# Fitting a minibinder to an Aeromonas DUF2158 protein

A tyrosine on a short helix sits in the middle of this site, with an aromatic patch to one side and arginine-bearing loops to the other. The target is a DUF2158 domain-containing protein from Aeromonas, possibly just one domain of it, and the binder is a 77-residue minibinder. All structures and binding outcomes here are computed predictions, not laboratory measurements.

Target: MTIYRFCSSGDVVTLHSGGHKMTVKSVDYAEQSPDAERVNVCCVWFNEALGGQPIEYTFQRELLNLVGDESPYARSHIRFTLGQVVKLRSGGPSMTIAGFERTGDIRGYFCVWLDEHNRDPLTCVFQADCLEAVPEA

Starting binder: HNSDGEILTEKEIRKLFILVHKVHESYKRKADKGLLTDDQITLYQSIMEKVYEQEKGEKPLRKSQFKTLKELLELLQ

Predicted starting complex, target first:
């Protein structure tokens, strides 16, 4: 019997075959589905070789390995301030917090950075669980 | 030497994870809206750290652990 460890937003995962680390954006335990045995994990990550917007894809839980053993519950109420530098927990470019929105139940932070050629501003919305602060030098 | 209790089935583990997920999501929403006191935040973190320590083990979860975890999670509801 294979028991998959509990998975929540902000966790870092990889496919069993390895490859890029990915950040869990959300988990759907499908409790309303007749096939409630499937757990879908929405993952987001940057491919720094390609640049640009982050890549997003949903995998079934059994395809993923959790990286590390940090408790997800310690990060549940982290808040970021305007101008703070963050990055996705799975890696990627440093981004600046430009504000937040509350269109859903939990605020989404506007993150802004420049492309790899420092030409165009890029933006994406992430919840705090997906982000970690970049220490100042 | 027979110290292990009866282990949880896959369905029971799935039900536990659904409960943990619901409690965690509810807490995040309350925290984001500023609806929690410092005491409630401290209580949440204390209980959820205990839950995390039990669920991260590589051993199968036991029925006695399930009862304990459920009771702890109910304190947060």

Each candidate makes one or more swaps in the best design so far and is ranked against it.

## 1. E25R

Binder Glu25, on helix 1, only grazes target Ile106. What does reversing its charge do?

Result: The candidate ranks far worse, with no reliable placement on the target. So light a contact explains little, though the new arginine may be repelled by nearby target Arg107.

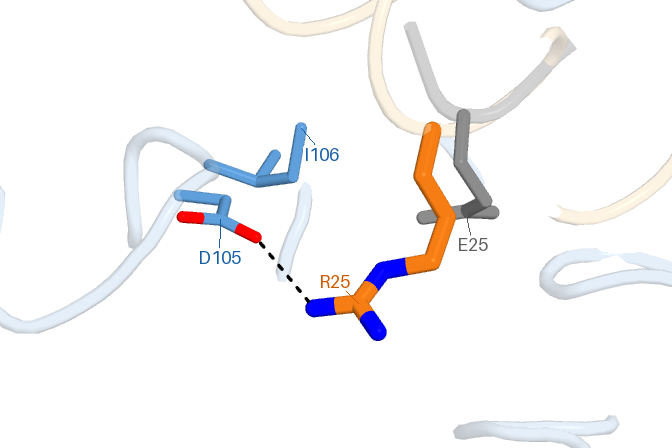
E25R near target Asp105 and Ile106, with the old side chain gray, the new one orange and target residues blue. Each close-up shows one of several predicted models, with close polar atoms joined by dashes; the text counts only contacts that most of the models share.

## 2. F17L, A31V, Y52W

On helix 1, Phe17 rests on target Arg5, Phe6 and Tyr29, and Ala31's backbone hydrogen-bonds to target Arg79. On helix 2, Tyr52 lies along target Asp69 through Tyr73. How do these hydrophobic replacements fare?

Result: The ranking is about the same. Leu17 loses target Arg5, Val31 adds His77, and Trp52 covers the same stretch without the tyrosine's hydrogen bonds. Gains and losses may cancel.

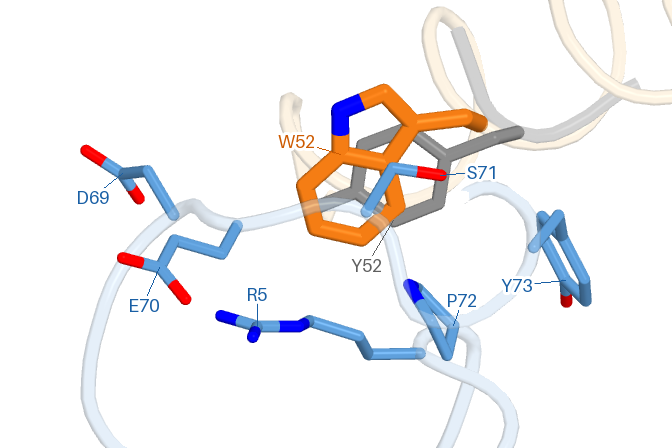
Y52W beside target Arg5 and Asp69 through Tyr73.

## 3. E10L, R14Y, K28Y, A31E

On helix 1, Glu10 brushes the target's N-terminus, Arg14 meets target Ala36 and Glu37, and Ala31 bonds to target Arg79. Lys28 hydrogen-bonds to target Ser9, touches Ile106 and forms a salt bridge with Asp129. What follows from changing all four?

Result: This one ranks worse, and the binder shifts. Leu10 gains contacts, but Tyr14 only skims the target and Glu31 loses hold. Tyr28 reaches target Asp129 without a charge to pair with it, one possible cost among several.

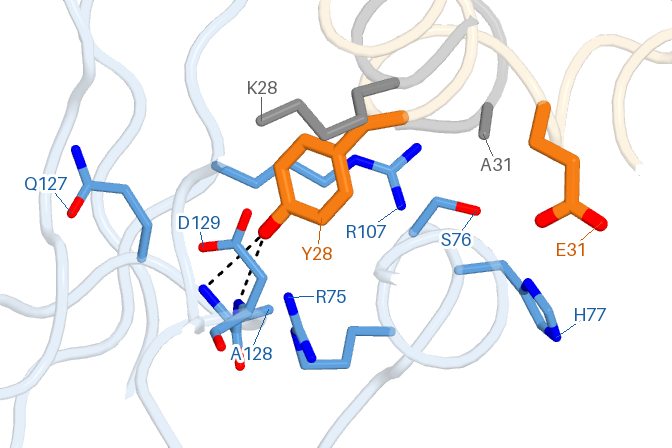
K28Y and A31E near target Ser76, His77, Arg107 and Asp129.

## 4. K28S

What happens when Lys28, which touches target Ser9, Ile106 and Asp129, alone becomes serine?

Result: The design ranks far worse, and its position becomes uncertain. Serine is short and neutral, suggesting that this spot needs both reach and positive charge.

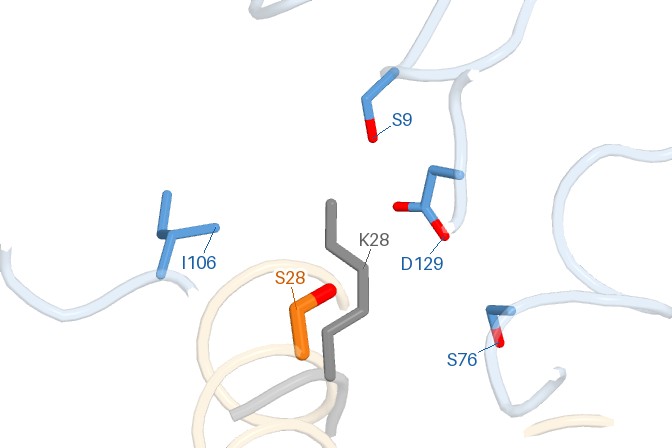
K28S among target Ser9, Ser76, Ile106 and Asp129.

## 5. D32K

Asp32, late in helix 1, forms salt bridges with target Arg102 and Arg107 and also contacts Arg79 and Ile106. How does lysine do here?

Result: It ranks far worse, with no dependable complex predicted. A positive charge among these arginines probably turns attraction into repulsion.

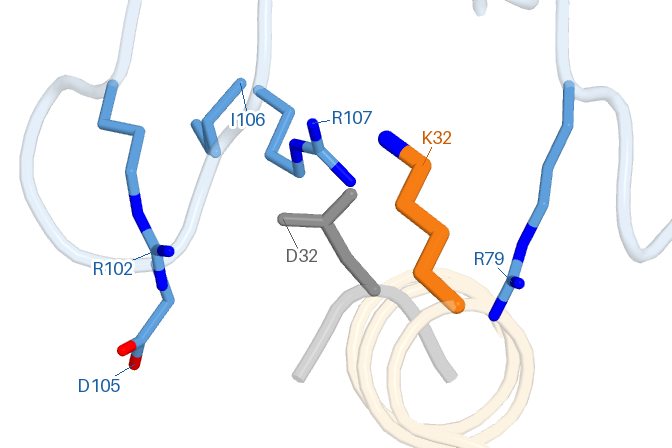
D32K facing target Arg79, Arg102, Ile106 and Arg107.

## 6. F17W, Y27T, K28F

Phe17 sits on the target's Phe6 and Tyr29 patch, Tyr27 leans on target Ser76, and Lys28 pairs with target Asp129. What does rearranging helix 1's aromatics do?

Result: The candidate ranks far worse and finds no convincing placement. Losing Lys28 could suffice, as with serine, but the other swaps may contribute.

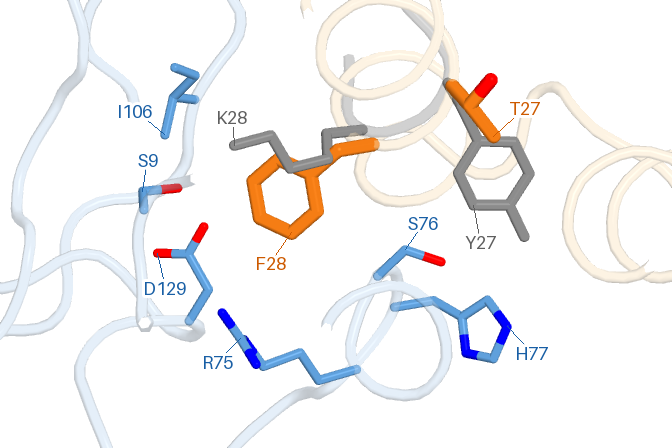
K28F and Y27T near target Ser9, Ser76, His77 and Asp129.

## 7. Y27H, M48E, E49F

Tyr27 touches target Ser76. On helix 2, Met48 lies against target Tyr73, and Glu49 hydrogen-bonds to target Ser71. How does this trio of swaps rank?

Result: Far worse, with the binding position unresolved. Putting a charge against the Tyr73 ring may be costly, though no swap is isolated.

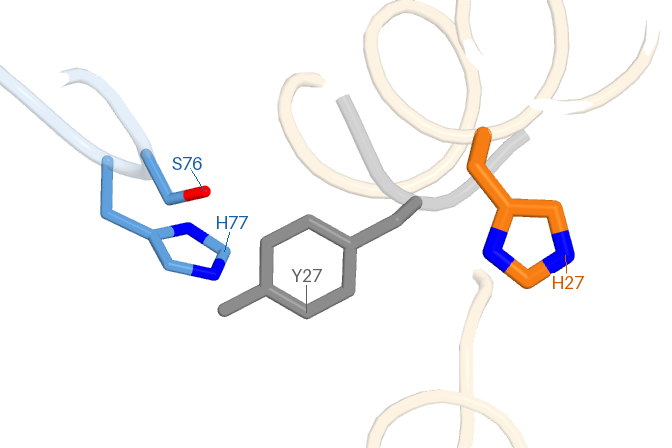
Y27H beside target Ser76 and His77.

## 8. E10A, K22Y, D32N, M48A

Glu10 grazes the target's N-terminus, and Lys22 on helix 1 pairs with target Glu31. Asp32 faces the target's arginines, and Met48 its Tyr73. What if three charges go and the methionine shrinks?

Result: Again the design ranks far worse, without a trustworthy placement. Removing salt-bridge partners and nonpolar surface together is a plausible cause.

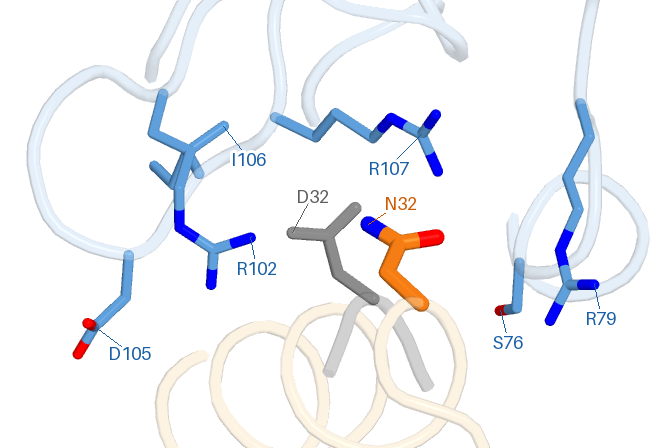
D32N near target Arg79, Arg102 and Arg107.

## 9. I18L

Ile18, on helix 1, touches target Tyr29 and Glu31. Does its isomer behave differently?

Result: Leucine ranks better, and this becomes the best design so far. Leu18 keeps target Tyr29 and reaches Phe6 and Pro34. Branching farther from the backbone may suit both the helix and this nonpolar surface.

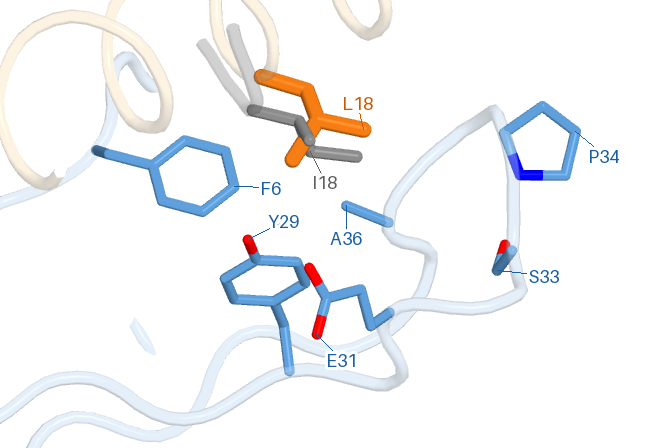
I18L among target Phe6, Tyr29, Glu31 and Pro34.

## 10. K15D, D32E, Y52L

Lys15, on helix 1, brushes target Asp35. Asp32 faces the target's arginines, and Tyr52 now covers target Ser71 through Tyr73. What do two acids and a leucine bring?

Result: The ranking hardly moves, so the swaps are not kept. Glu32 pairs with target Arg79, Arg102 and Arg107, suggesting that either acid can serve. Asp15 makes no lasting contact, and Leu52 touches only target Asp69.

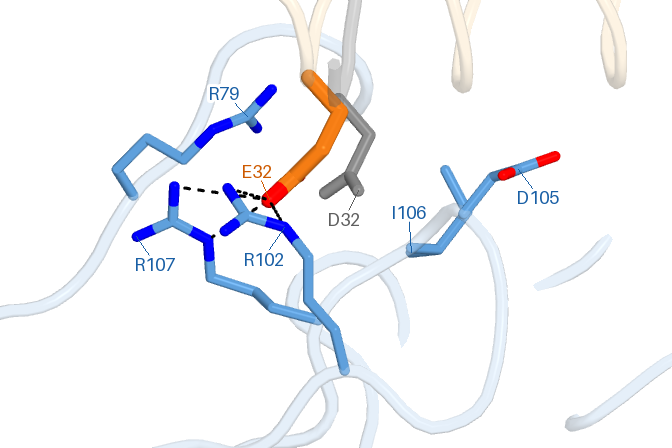
D32E with target Arg79, Arg102 and Arg107.

## 11. L61P

Leu61, in the loop after helix 2, has no consistent contact with the target. What does proline do there?

Result: The candidate ranks far worse and cannot be placed reliably. Contacts do not explain this; proline may distort the loop or remove support within the binder.

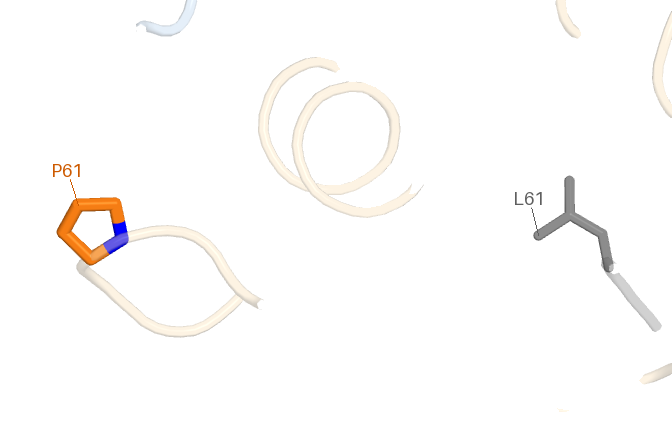
L61P, with the variant laid onto the earlier design's pose and no target residue close enough to draw.

## 12. R14F

Arg14 now touches target Ile3 and Asp35. How does an aromatic ring compare?

Result: The two rank about equally, and arginine stays. Phe14 settles against target Tyr29, Glu31, Glu37 and Val39, but Leu18 loses target Phe6, perhaps offsetting the gain.

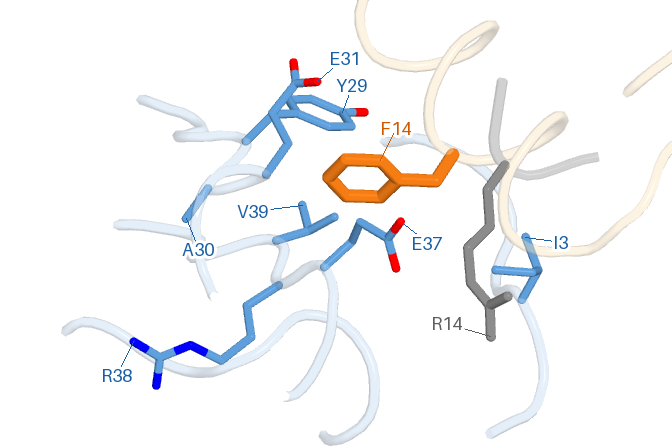
R14F near target Ile3, Tyr29, Glu31, Glu37 and Val39.

## 13. K59E

Lys59, in the loop after helix 2, makes no regular target contact. Does its charge matter?

Result: Glutamate ranks far worse. It stays clear of the target too, while helix 1 trades several contacts. These changes offer no clear explanation.

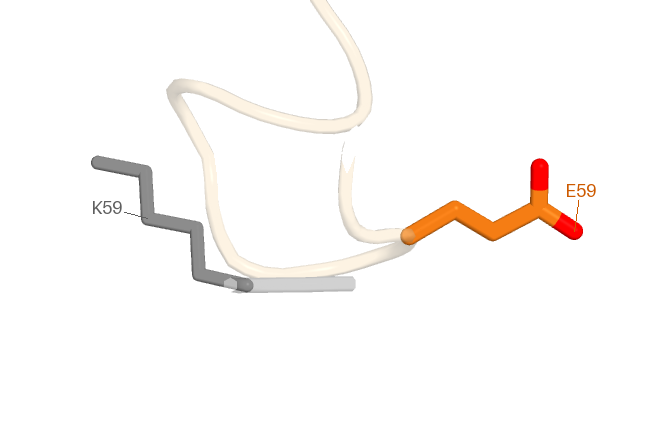
K59E, with the old binder laid onto the new pose and no target residue close enough to draw.

## 14. R14H, L18F, G34L, I41F

Arg14 meets target Ile3 and Asp35, and Leu18 meets target Phe6, Tyr29 and Pro34. Loop residue Gly34 skims target Arg79, while Ile41 on helix 2 has no lasting partner. What do three rings and a leucine do?

Result: They rank far worse. His14 reaches target Met1, Ile3 and Ala36, Leu34 still only skims Arg79, and Phe41 finds His77. Phe18 loses target Phe6 and may be too bulky, but the cause is uncertain.

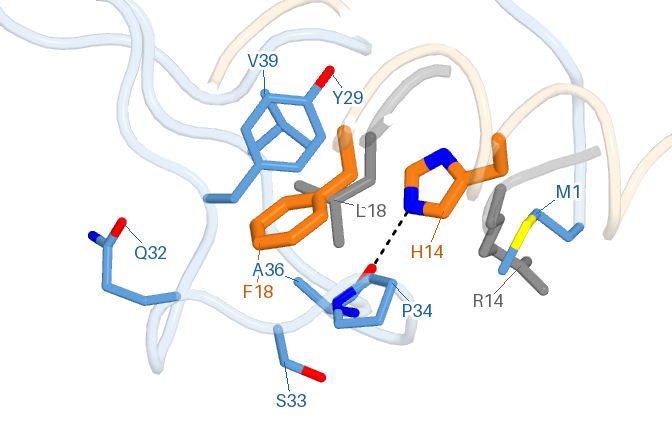
R14H and L18F near target Met1, Tyr29, Pro34 and Ala36.

## 15. R14F, A31F, Y52H

Arg14 touches target Ile3 and Asp35, Ala31 now touches target His77, and Tyr52 covers target Ser71 through Tyr73. How does this set of rings fare?

Result: It ranks better and becomes the best design so far. Phe14 lies by target Tyr29 and Val39, Phe31 rests against His77 and Arg79, and His52 hydrogen-bonds to the Asp69 backbone. Since R14F alone changes little, the gain presumably involves the other swaps or the combination.

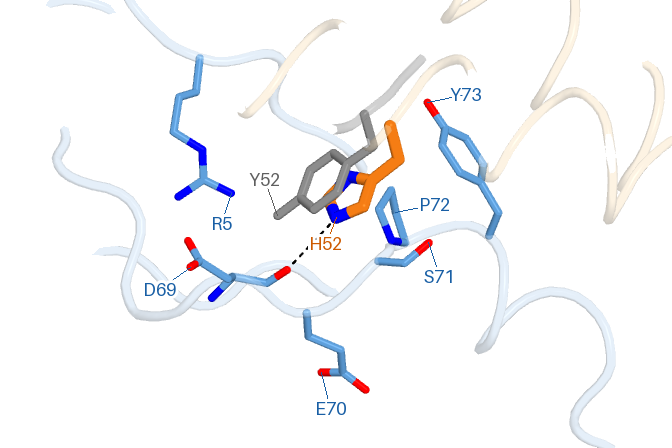
Y52H beside target Asp69, Ser71 and Tyr73.

## 16. Y27F

Tyr27 now touches and hydrogen-bonds to target His77. What does removing its hydroxyl do?

Result: The design ranks worse. Phe27 contacts target Ser76 and His77 but cannot make that hydrogen bond, which likely accounts for the drop.

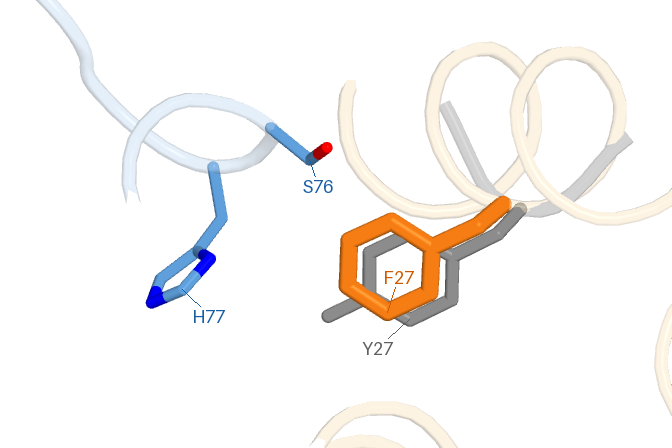
Y27F beside target Ser76 and His77.

## 17. F17G, I41F, E55G, E58G

Phe17 rests on target Arg5, Phe6 and Tyr29, and Ile41 grazes target His77. Glu55, on helix 2, touches and hydrogen-bonds to target Phe6, while loop residue Glu58 has no steady partner. What do three glycines and a phenylalanine do?

Result: The candidate ranks better, and all four swaps carry forward. Gly17's backbone hydrogen-bonds to target Tyr29, Phe41 meets His77, and the other glycines brush Tyr4. Removing bulk may let the target nestle closer, since binder Ile13 and Leu16 gain target Tyr4 and Phe6, respectively. No single swap can be credited.

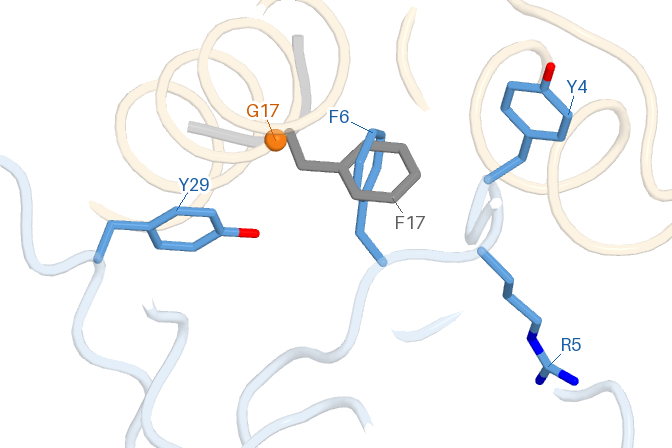
F17G near target Tyr4, Arg5, Phe6 and Tyr29.

## 18. F14K, E49L, V51Y

Phe14 lies by target Tyr29 and Val39. On helix 2, Glu49 bonds to target Ser71 and Val51 touches target Phe6. What comes of replacing them?

Result: This design ranks far worse. Lys14 gains a salt bridge to target Glu62 but leaves Tyr29, Leu49 loses the hydrogen bond, and Tyr51 loses contact. The new charge pair apparently cannot compensate.

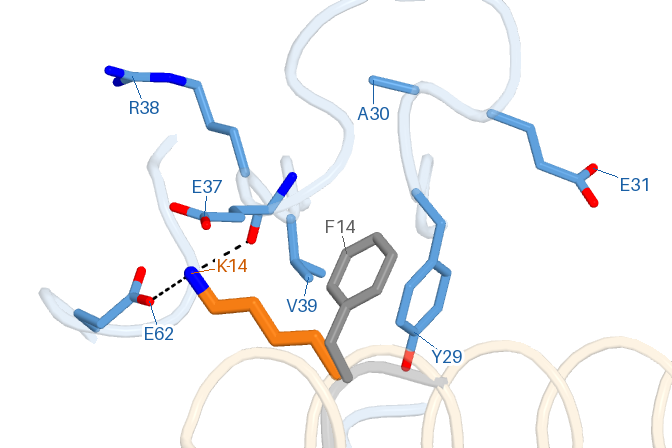
F14K near target Tyr29, Glu37, Val39 and Glu62.

## 19. V20Q, E25N, D32I, E49Q

On helix 1, Val20 touches target Phe6 and Tyr73, Glu25 skims target Ser9 and Ile106, and Asp32 holds target Ile106 and Arg107. Glu49 bonds to target Ser71. How do three amides and an isoleucine rank?

Result: Far worse. Gln20 loses target Tyr73, Gln49 only grazes Ser71, and Asn25 and Ile32 make no lasting contact. Removing acids near the target's arginines plausibly contributes.

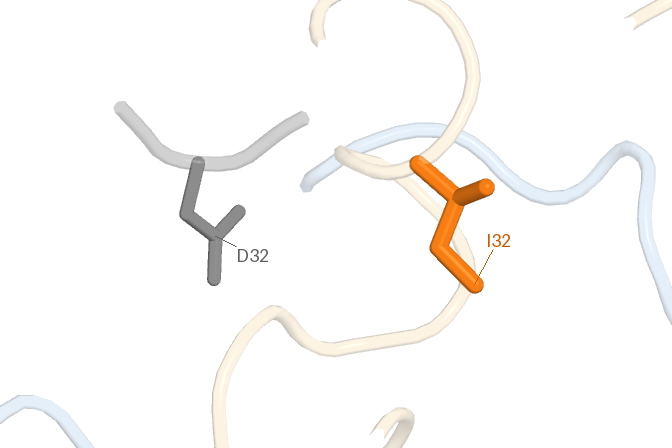
D32I, with the old binder laid onto the new pose and no target residue close enough to draw.

## The final design

Candidate 17 is the best overall and ranks far better than the start, with a confidently predicted interface. It carries R14F, F17G, I18L, A31F, I41F, Y52H, E55G and E58G.

Final binder: HNSDGEILTEKEIFKLGLLVHKVHESYKRKFDKGLLTDDQFTLYQSIMEKVHEQGKGGKPLRKSQFKTLKELLELLQ

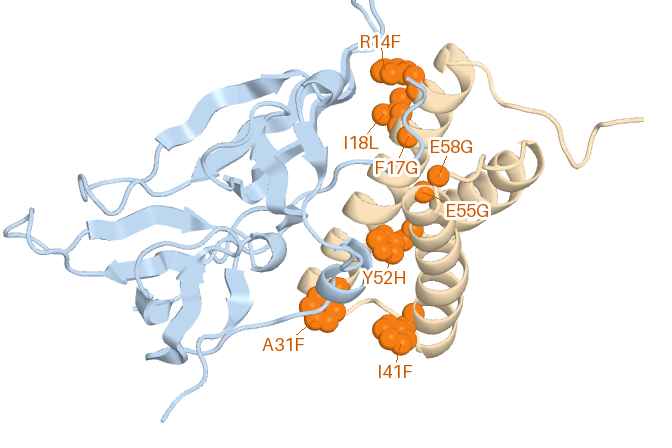
The whole final complex, with the target pale blue, the binder pale orange and side chains that differ from the start as orange spheres.

## What this target wants

At the target's charged loops, the predictions favor binder Lys28 facing Asp129, an acid at binder position 32 near Arg107, and keeping Glu25. Around target Ser76, His77 and Arg79, they favor Tyr27 with its hydroxyl and accept phenylalanines at 31 and 41.

On the target's Phe6 and Tyr29 patch, they favor nonpolar side chains of fitting size: Leu18, supported by a single swap, along with Phe14, Val20, Val51 and room left by Gly17. Along target Asp69 through Tyr73, the best design uses nonpolar Met48 and hydrogen bonds from Glu49 and His52, though position 52 seems tolerant.

The predictions disfavor positive charge at binder positions 25 and 32, shortening Lys28 to serine, and placing glutamate at 59 or proline at 61, even though those two loop positions lack steady target contacts when tested.